The target was Activator of Hsp90 ATPase homologue 1/2-like C-terminal domain-containing protein.

Target sequence: MVNYVINAPPGIQEFIITRIFNESRGIVFKTVTDPLLVPQWWGPSRLTTKVHKMVVTPGGSWRFLQWDEGGKEYGFHGVYHDVVIPDRLVYTMEFEGLPGHASLVIDKFTEQDRKTTMTSKTIFQSIEDRDQMLQWGMEEGTSETTKRLNELLAKNEFKNKLKKEGLLE

Starting antibody Fv, with heavy (HC) and light (LC) chains each numbered sequentially: VH: QVQLVQSGAEVKKPGASVKVSCKASGYTITDYAINWVRQATGQGLEWMGWIITRIDKAGYAQKFQGRVTMTRNTSISTAYMELSSLRSEDTAVYYCARFYRFLIGPGFGYWGQGTTVTVSS VL: QSVLTQPPSVSAAPGQKVTISCSGSSSNIGRFFVSWYQQLPGTAPKLLIYDADSRPSGIPDRFSGSKSGTSATLGITGLQTGDEADYYCGTLDFSGIPKTVFGGGTKLTVL

The predicted pose of the binder on its target:
């Protein structure tokens, strides 16, 4: 079962999400970095997601496209700066609907007793940028994304196939 | 279903204060800011400010600086707007409002029913 | 003075089409998505259009929106007497302290 905690300290341009999954960090890391799996968990459930590109290496770029029920397109893109399997990701993220407001995301993965703690810190360019995302319901989007990721990780049959085929490290 | 339900009509004298409440249901109040908008009879919509309910931080339109305070009590899912030093031109309907959905631009999809505040001598 | 400029009134017969304009600047409509609201007499505003051209669930497709540069337009086709209302545009403005701004409103009369 997944529990999560959001920390958005006043007066600091940070948004921190701590998630706990009942799965090894190797599987969690693979799940969040696999372009075939991203469409199944990334973003609010009302949006359909496609991976345009996702090169998970330092200097590699990524771009996800999303559509709502009326066909309106939303784009996100960034660059990976650090990829330390299975411990850490550092990458930029920019919403294409609000250009010029890219953020830095730092994901850290730790494991204890076959549970993974995934801490995601988003660092915005300003306190104002961070506060605007809170005003716009970022926490609701975070809740939906966390639920979808947990549901994907809980698919035992799928995970067992990946382990048998050697697709997980 | 998201709903915003406001406190009832108020009649005040000049110089008094009024505090309007806005109770949220159908979502977690800390997920979105609550905005306050007023409308005098026969006039347009006037934005007053917002409160980021997660962190208890408010921002106010310059016109209301020093007279308005926006607060919340998350345990009862309620936001408040208090306007002091009331004048006759503060007679208006006061609305609370919330943005429609995450990743949607600045569109208020949910509005309270409005609270009529009458300031008369 | 409204930061966003709308015509004070428009009118048309049932079944016809009207457009309502909303003019802003590079600090608001030029940067941010635009929303449109319908306000029937004695009621709270209702969101008609978000993200300049999208409809919330339950809004019929005879309401449409568009944005170009620093201007936005609401289109209403197949006018009905129940469409008589005040219509407002709204968006964010970053010309100073970040704020929400509205147009002055347009009264639609269906003759």
């Amino acid at each position: 079962m997944v529990n999560y905690v959001i920390n958005a300290p006043p007066g600091i341009q940070e948004f921190i999400i701590t998630r706990i999954f009942n799965e090894s960090r190797g599987i969690v890391f693979k799940t969040v970095t696999d372009p075939l799996l991203v469409p199944q968990w990334w973003g609010p459930s009302r949006l359909t997601t496609k991976v345009h590109k996702m090169v998970v290496t330092p200097g590699g770029s990524w771009r996800f496209l999303q559509w709502d029920e009326g066909g309106k397109e939303y784009g996100f893109h960034g660059v990976y700066h650090d990829v330390v399997i299975p411990d850490r990701l550092v990458y930029t993220m920019e919403f294409e609907g609000l250009p010029g407001h890219a953020s830095l995301v730092i994901d850290k993965f730790t494991e204890q007793d076959r549970k993974t703690t995934m801490t995601s810190k988003t660092i915005f360019q300003s306190i104002e940028d961070r506060d605007q995302m809170l005003q716009w319901g970022m926490e609701e989007g975070t809740s939906e994304t966390t639920k979808r990721l947990n549901e994907l990780l809980a698919k035992n049959e799928f995970k067992n196939k990946l382990k048998k085929e050697g697709l997980l490290e | 279903q998201v709903q915003l339900v406001q406190s009832g009509a108020e009649v005040k004298k000049p110089g008094a204060s009024v505090k309007v409440s806005c109770k949220a249901s159908g979502y977690t109040i800390t997920d979105y800011a609550i905005n306050w908008v007023r409308q005098a009879t026969g006039q347009g919509l006037e934005w007053m400010g917002w409160i980021i309910t997660r962190i208890d931080k408010a921002g106010y339109a310059q016109k209301f600086q020093g007279r308005v305070t926006m607060t919340r009590n998350t345990s009862i899912s309620t936001a408040y707007m208090e306007l002091s030093s009331l004048r006759s031109e503060d007679t208006a309907v006061y609305y609370c409002a919330r943005f429609y959905r995450f990743l949607i631009g600045p569109g208020f999809g949910y509005w309270g029913q409005g609270t009529t505040v009458t300031v008369s001598s | 003075q409204s930061v966003l400029t709308q015509p004070p009134s428009v009118s048309a017969a049932p079944g016809q089409k009207v457009t309502i304009s909303c003019s802003g600047s590079s600090s608001n409509i030029g940067r941010f998505f635009v929303s449109w609201y319908q306000q029937l007499p004695g009621t709270a505003p209702k969101l008609l259009i978000y993200d300049a051209d999208s409809r919330p669930s339950g809004i019929p497709d005879r309401f449409s929106g568009s944005k170009s540069g620093t201007s936005a337009t609401l289109g209403i086709t197949g006018l009905q007497t129940g469409d008589e209302a005040d219509y407002y545009c709204g968006t964010l403005d970053f010309s100073g302290i970040p704020k929400t701004v509205f147009g002055g409103g347009t009264k639609l009369t269906v003759l």

All structures and outcomes here come from computed predictions, not from measurements.

## Step 1: HC L103F

HC L103F came out behind the starting design in the prediction. This CDR-H3 leucine rested against target F76. The mutant could not be placed reliably, so a poor fit for the larger ring is only an inference.

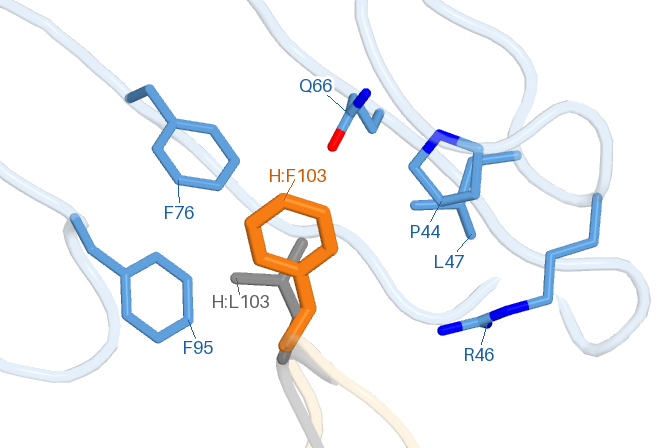
HC L103F near target F76 and F95, with the old side chain gray, the new one orange and target residues blue. Dashes in these pictures mark polar contacts in a single prediction; the discussion ignores those that don't recur across predictions.

## Step 2: HC I55V

With HC I55V, the modelled interface deteriorated. The CDR-H2 isoleucine had touched target A8. Valine, one carbon shorter, may have lacked the reach, though no dependable model showed this.

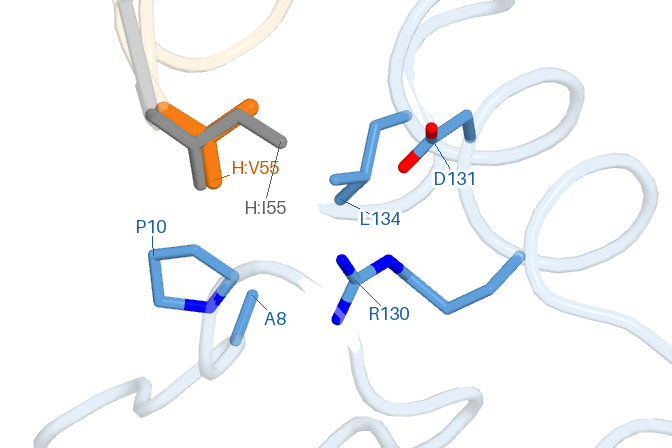
HC I55V beside target A8, P10 and L134.

## Step 3: HC I52T and HC R101K

HC I52T with HC R101K also fell behind. HC I52 had lain against target D131, L134 and Q135, while HC R101 met the like-charged target R46. Threonine offered less nonpolar surface and lysine kept the positive charge, but the uncertain complex left the cause unresolved.

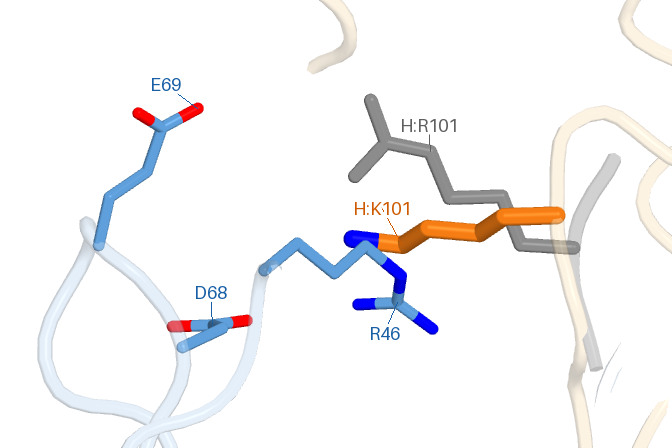
HC R101K near target R46, D68 and E69.

## Step 4: HC P106L and LC F94L

HC P106L with LC F94L came out far ahead in the prediction and became the incumbent. In CDR-H3, the proline had made no steady contact, whereas leucine packed against target W136. In CDR-L3, leucine settled onto target Q132, which phenylalanine had only grazed.

HC A33 gained a backbone hydrogen bond with target Q135. Meanwhile, HC I55 lost target A8, and HC F102 lost target G141 and its backbone bond to target R46. Better nonpolar packing plausibly outweighed these losses, but neither mutation was tested alone.

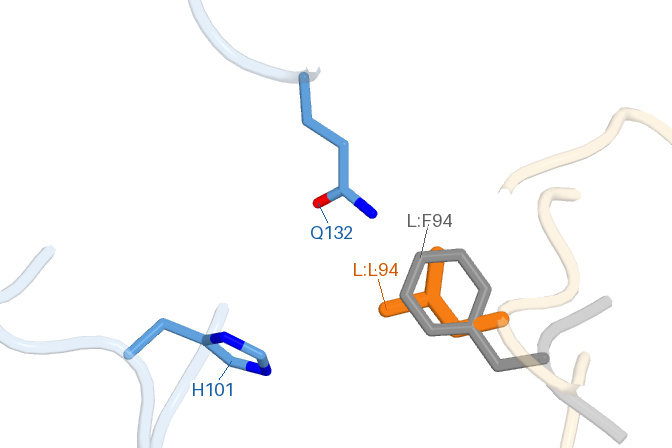
LC F94L with target H101 and Q132.

## Step 5: HC L106F

The modelled interface deteriorated sharply with HC L106F. Unlike leucine, phenylalanine held no steady contact with target W136. Despite some gains elsewhere, HC I55 lost target P10 and L134, and HC L103 lost target F95, suggesting that the ring disturbed the wider fit.

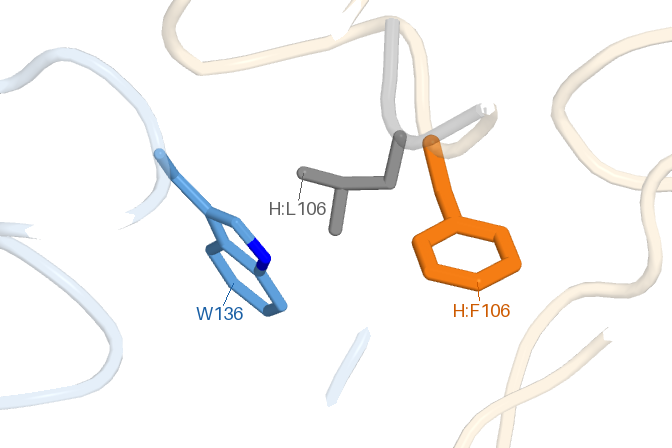
HC L106F and target W136.

## Step 6: HC I104T and LC R31I

Combining HC I104T and LC R31I put the design far behind the incumbent. The threonine kept contact with target Y74 and added a hydrogen bond to target R46. The LC mutation traded a hydrogen bond with target H101 for a glancing touch on target L98. Either that trade or the reduced hydrophobicity of CDR-H3 could have been responsible.

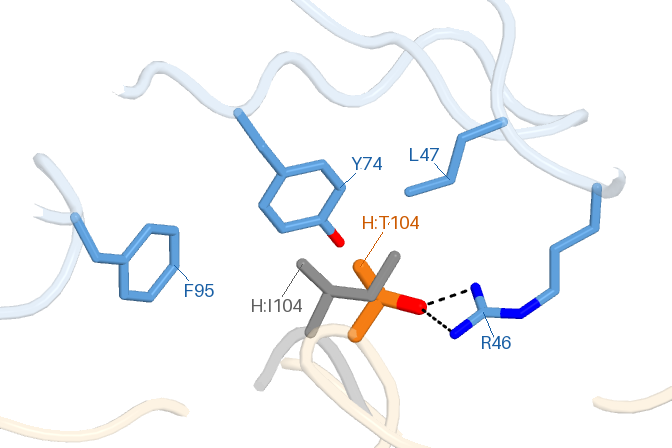
HC I104T among target R46, L47, Y74 and F95.

## Step 7: HC W50Q and HC F102G

HC W50Q with HC F102G finished far behind in the prediction. HC W50 had covered target Q135, and HC F102 had contacted target M133, W136, G137 and M138. No reliable binding arrangement emerged, probably because so much aromatic surface was removed.

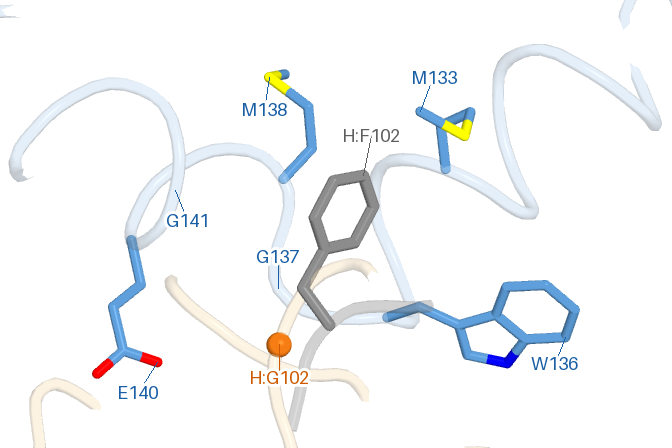
HC F102G beside target M133, W136, G137 and M138.

## Step 8: LC Y50L

LC Y50L improved the modelled interface and was carried forward. This framework tyrosine had only brushed target D68 and Y74, and leucine made no persistent contact. The contacts did not explain the gain.

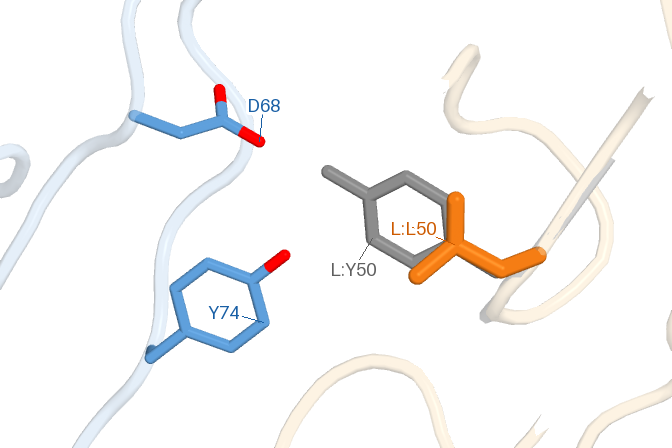
LC Y50L near target D68 and Y74.

## Step 9: HC I55V and HC L106T

The prediction placed HC I55V with HC L106T far behind. In the incumbent, HC I55 met target P10 and L134, and HC L106 met target W136. Both mutations cut nonpolar surface, a plausible cause, although the mutant's placement was uncertain.

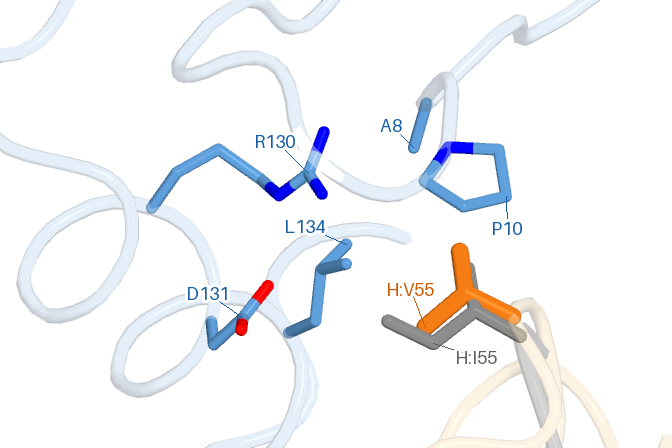
HC I55V with target A8, P10 and L134.

## Step 10: HC I52N

HC I52N alone caused a large deterioration in the modelled interface. Isoleucine had packed along target D131, L134 and Q135, and the asparagine variant gave no trustworthy complex. Consistent with step 3, this helical surface appeared to prefer a hydrophobic partner.

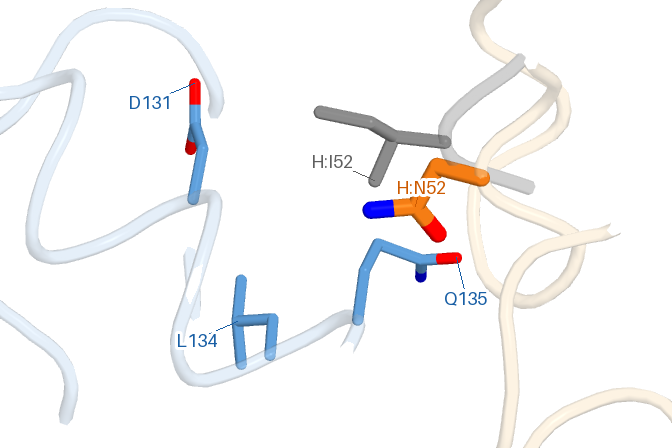
HC I52N beside target D131, L134 and Q135.

## Step 11: HC F102Q and LC R31T

HC F102Q with LC R31T came out far behind. The phenylalanine had sat against target M133 and W136 through M138, whereas LC R31 now only skimmed target H101. Losing the ring seemed the likelier cause, but the mutations were not separated and the new contacts could not be established.

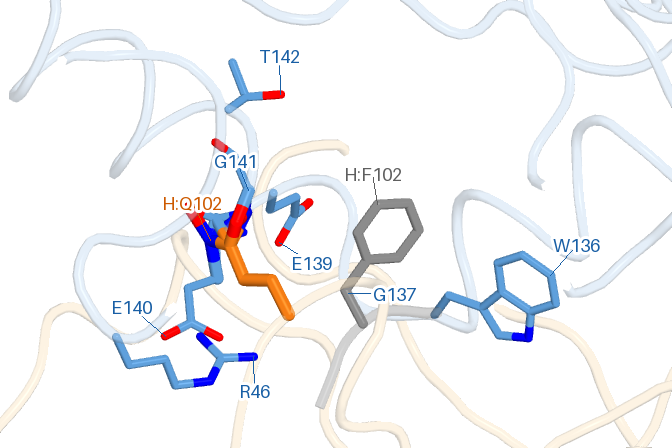
HC F102Q near target W136, G137 and G141.

## Step 12: HC W50Y

With HC W50Y, the modelled interface deteriorated greatly. Tyrosine still touched target Q135, but HC I104 lost target F95. The larger tryptophan may have supported the neighbouring loops, though the contacts hardly explained so large an effect.

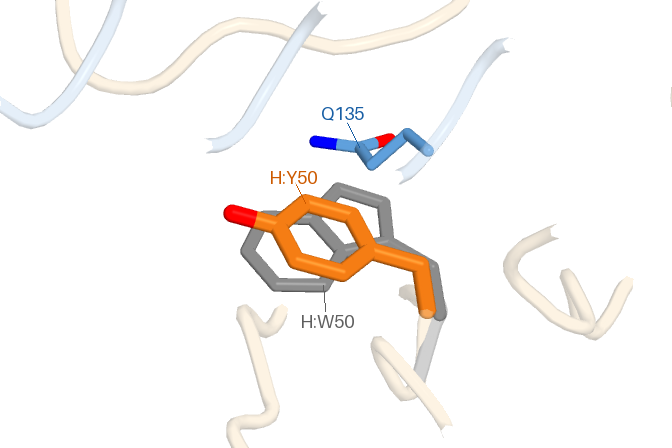
HC W50Y and target Q135.

## Step 13: HC D31N and HC K57V

HC D31N with HC K57V landed far behind the incumbent. Asparagine removed a negative charge near target E139 and E140 and gained a backbone hydrogen bond with target G137. Valine touched target P10 but gave up lysine's salt bridge to target D131, and HC L103 lost target M133. The broken salt bridge was a plausible cause, though never isolated.

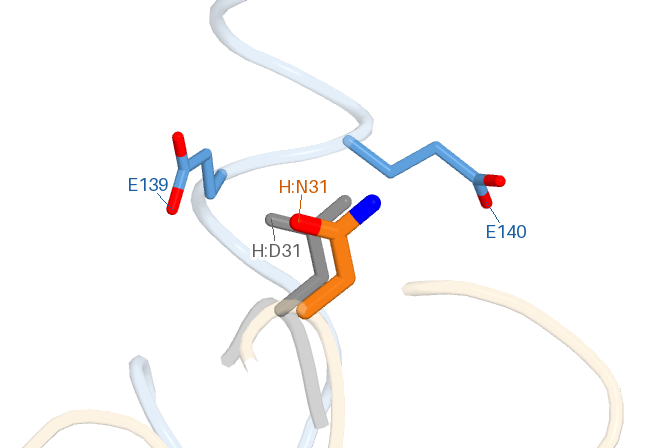
HC D31N near target E139 and E140.

## Step 14: HC D31S and HC T53P

HC D31S with HC T53P came out ahead in the prediction, and both joined the incumbent. Serine likewise removed the charge beside target E139 and E140 and made the backbone bond with target G137, while HC T30 gained a hydrogen bond to target E139. Neither residue at HC 53 steadily touched the target. Relief of repulsion may have helped, this time with HC K57 intact, but proline could also have shaped CDR-H2.

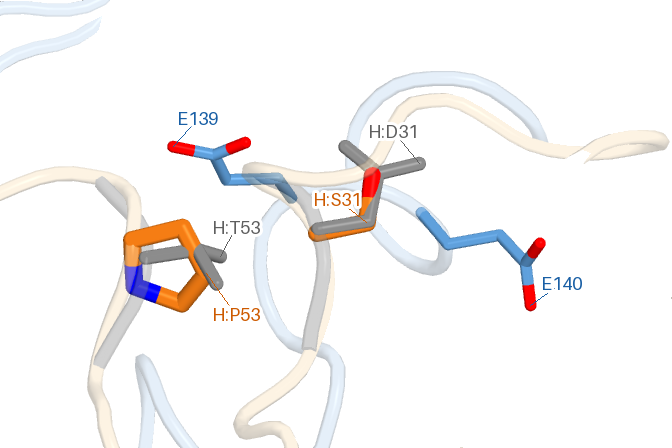
HC D31S and HC T53P with target E139 and E140.

## Step 15: HC W50H and HC L106Y

The modelled interface deteriorated under HC W50H and HC L106Y. The new side chains kept their respective partners, target Q135 and W136. Some contacts formed elsewhere, but HC L103 lost target F95 and M133, and HC I55 lost target P10, suggesting a poorer overall fit.

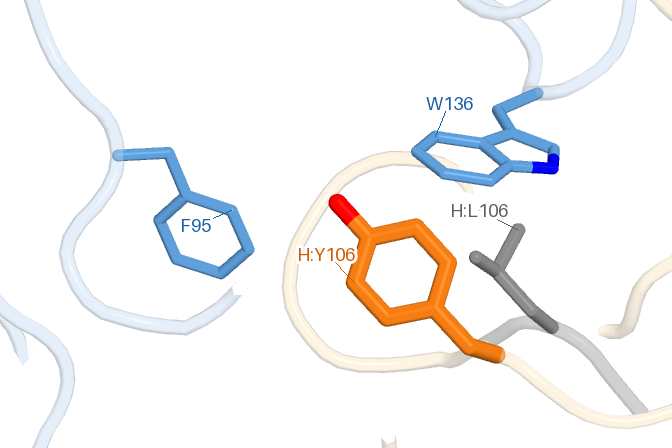
HC L106Y beside target F95 and W136.

## Step 16: HC Y32W and HC F102W

HC Y32W with HC F102W fell behind in the prediction. HC W32 kept its packing but lacked tyrosine's hydrogen bond to target E140. HC W102 added target P44 and a backbone bond to target R46, while HC I55 lost target P10 and HC L103 lost target M133. The larger rings apparently cost more than they added.

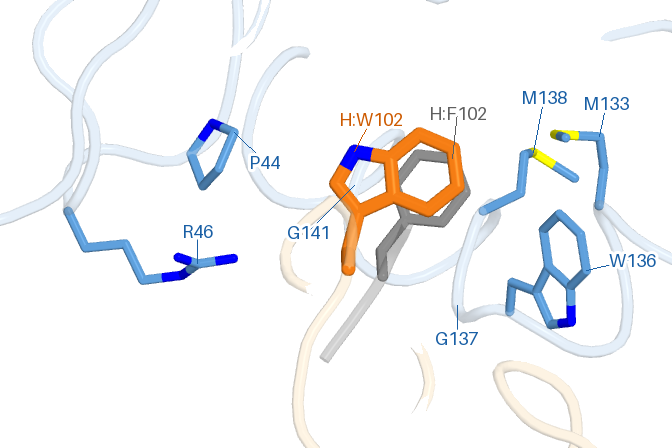
HC F102W among target P44, R46, M133 and W136.

## Step 17: LC P98L

LC P98L came out behind the incumbent. Both residues contacted target Q132, but HC I55 lost target P10. The local contacts offered no explanation, although proline's rigidity may have helped hold CDR-L3 in shape.

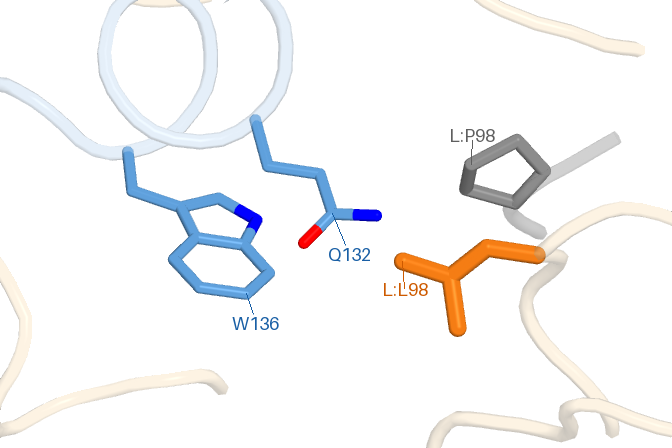
LC P98L near target Q132 and W136.

## The final design and what the target favors

The best design was the incumbent from step 14, carrying HC D31S, HC T53P, HC P106L, LC Y50L and LC F94L. It stood far ahead of the start in the prediction, with a confidently modelled interface.

Final sequence: VH: QVQLVQSGAEVKKPGASVKVSCKASGYTITSYAINWVRQATGQGLEWMGWIIPRIDKAGYAQKFQGRVTMTRNTSISTAYMELSSLRSEDTAVYYCARFYRFLIGLGFGYWGQGTTVTVSS VL: QSVLTQPPSVSAAPGQKVTISCSGSSSNIGRFFVSWYQQLPGTAPKLLILDADSRPSGIPDRFSGSKSGTSATLGITGLQTGDEADYYCGTLDLSGIPKTVFGGGTKLTVL

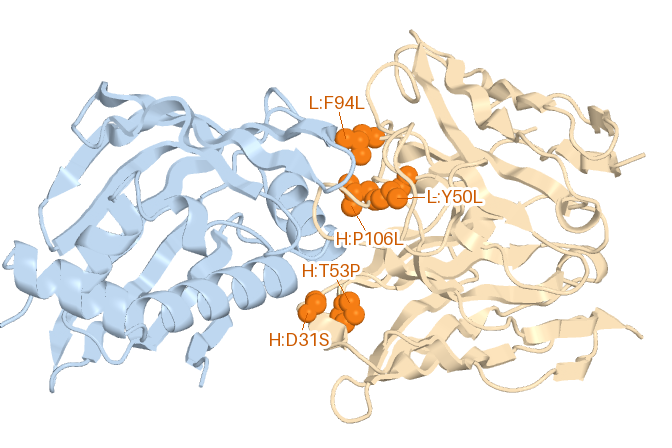
The final complex, with the target pale blue, the binder pale orange and the mutated side chains as orange spheres.

The predictions favored close packing around target residues D131 to E140. That meant leucine at HC 106 against target W136, phenylalanine at HC 102 against target M133 and W136 through M138, tryptophan at HC 50 over target Q135, and isoleucines at HC 52 and HC 55 beside target L134. Aliphatic HC L103 and HC I104 covered the aromatic patch of target Y74, F76 and F95.

Around this core, the favored design had a small neutral residue at HC 31, tyrosine at HC 32 bonded to target E140, and salt bridges from HC R54, HC K57 and LC D53 to target E139, D131 and K72, respectively. Leucine was preferred to tyrosine at LC 50, and proline to leucine at LC 98.

The predictions argued against shortening the hydrophobic contacts, making them polar or enlarging the CDR-H3 side chains, though several of these mutations were tested only in pairs. An acid at HC 31 and removal of HC K57 also looked best avoided. An extra hydrogen bond was no guarantee of progress, since every variant seen to regain the bond from HC F102 to target R46 came out behind.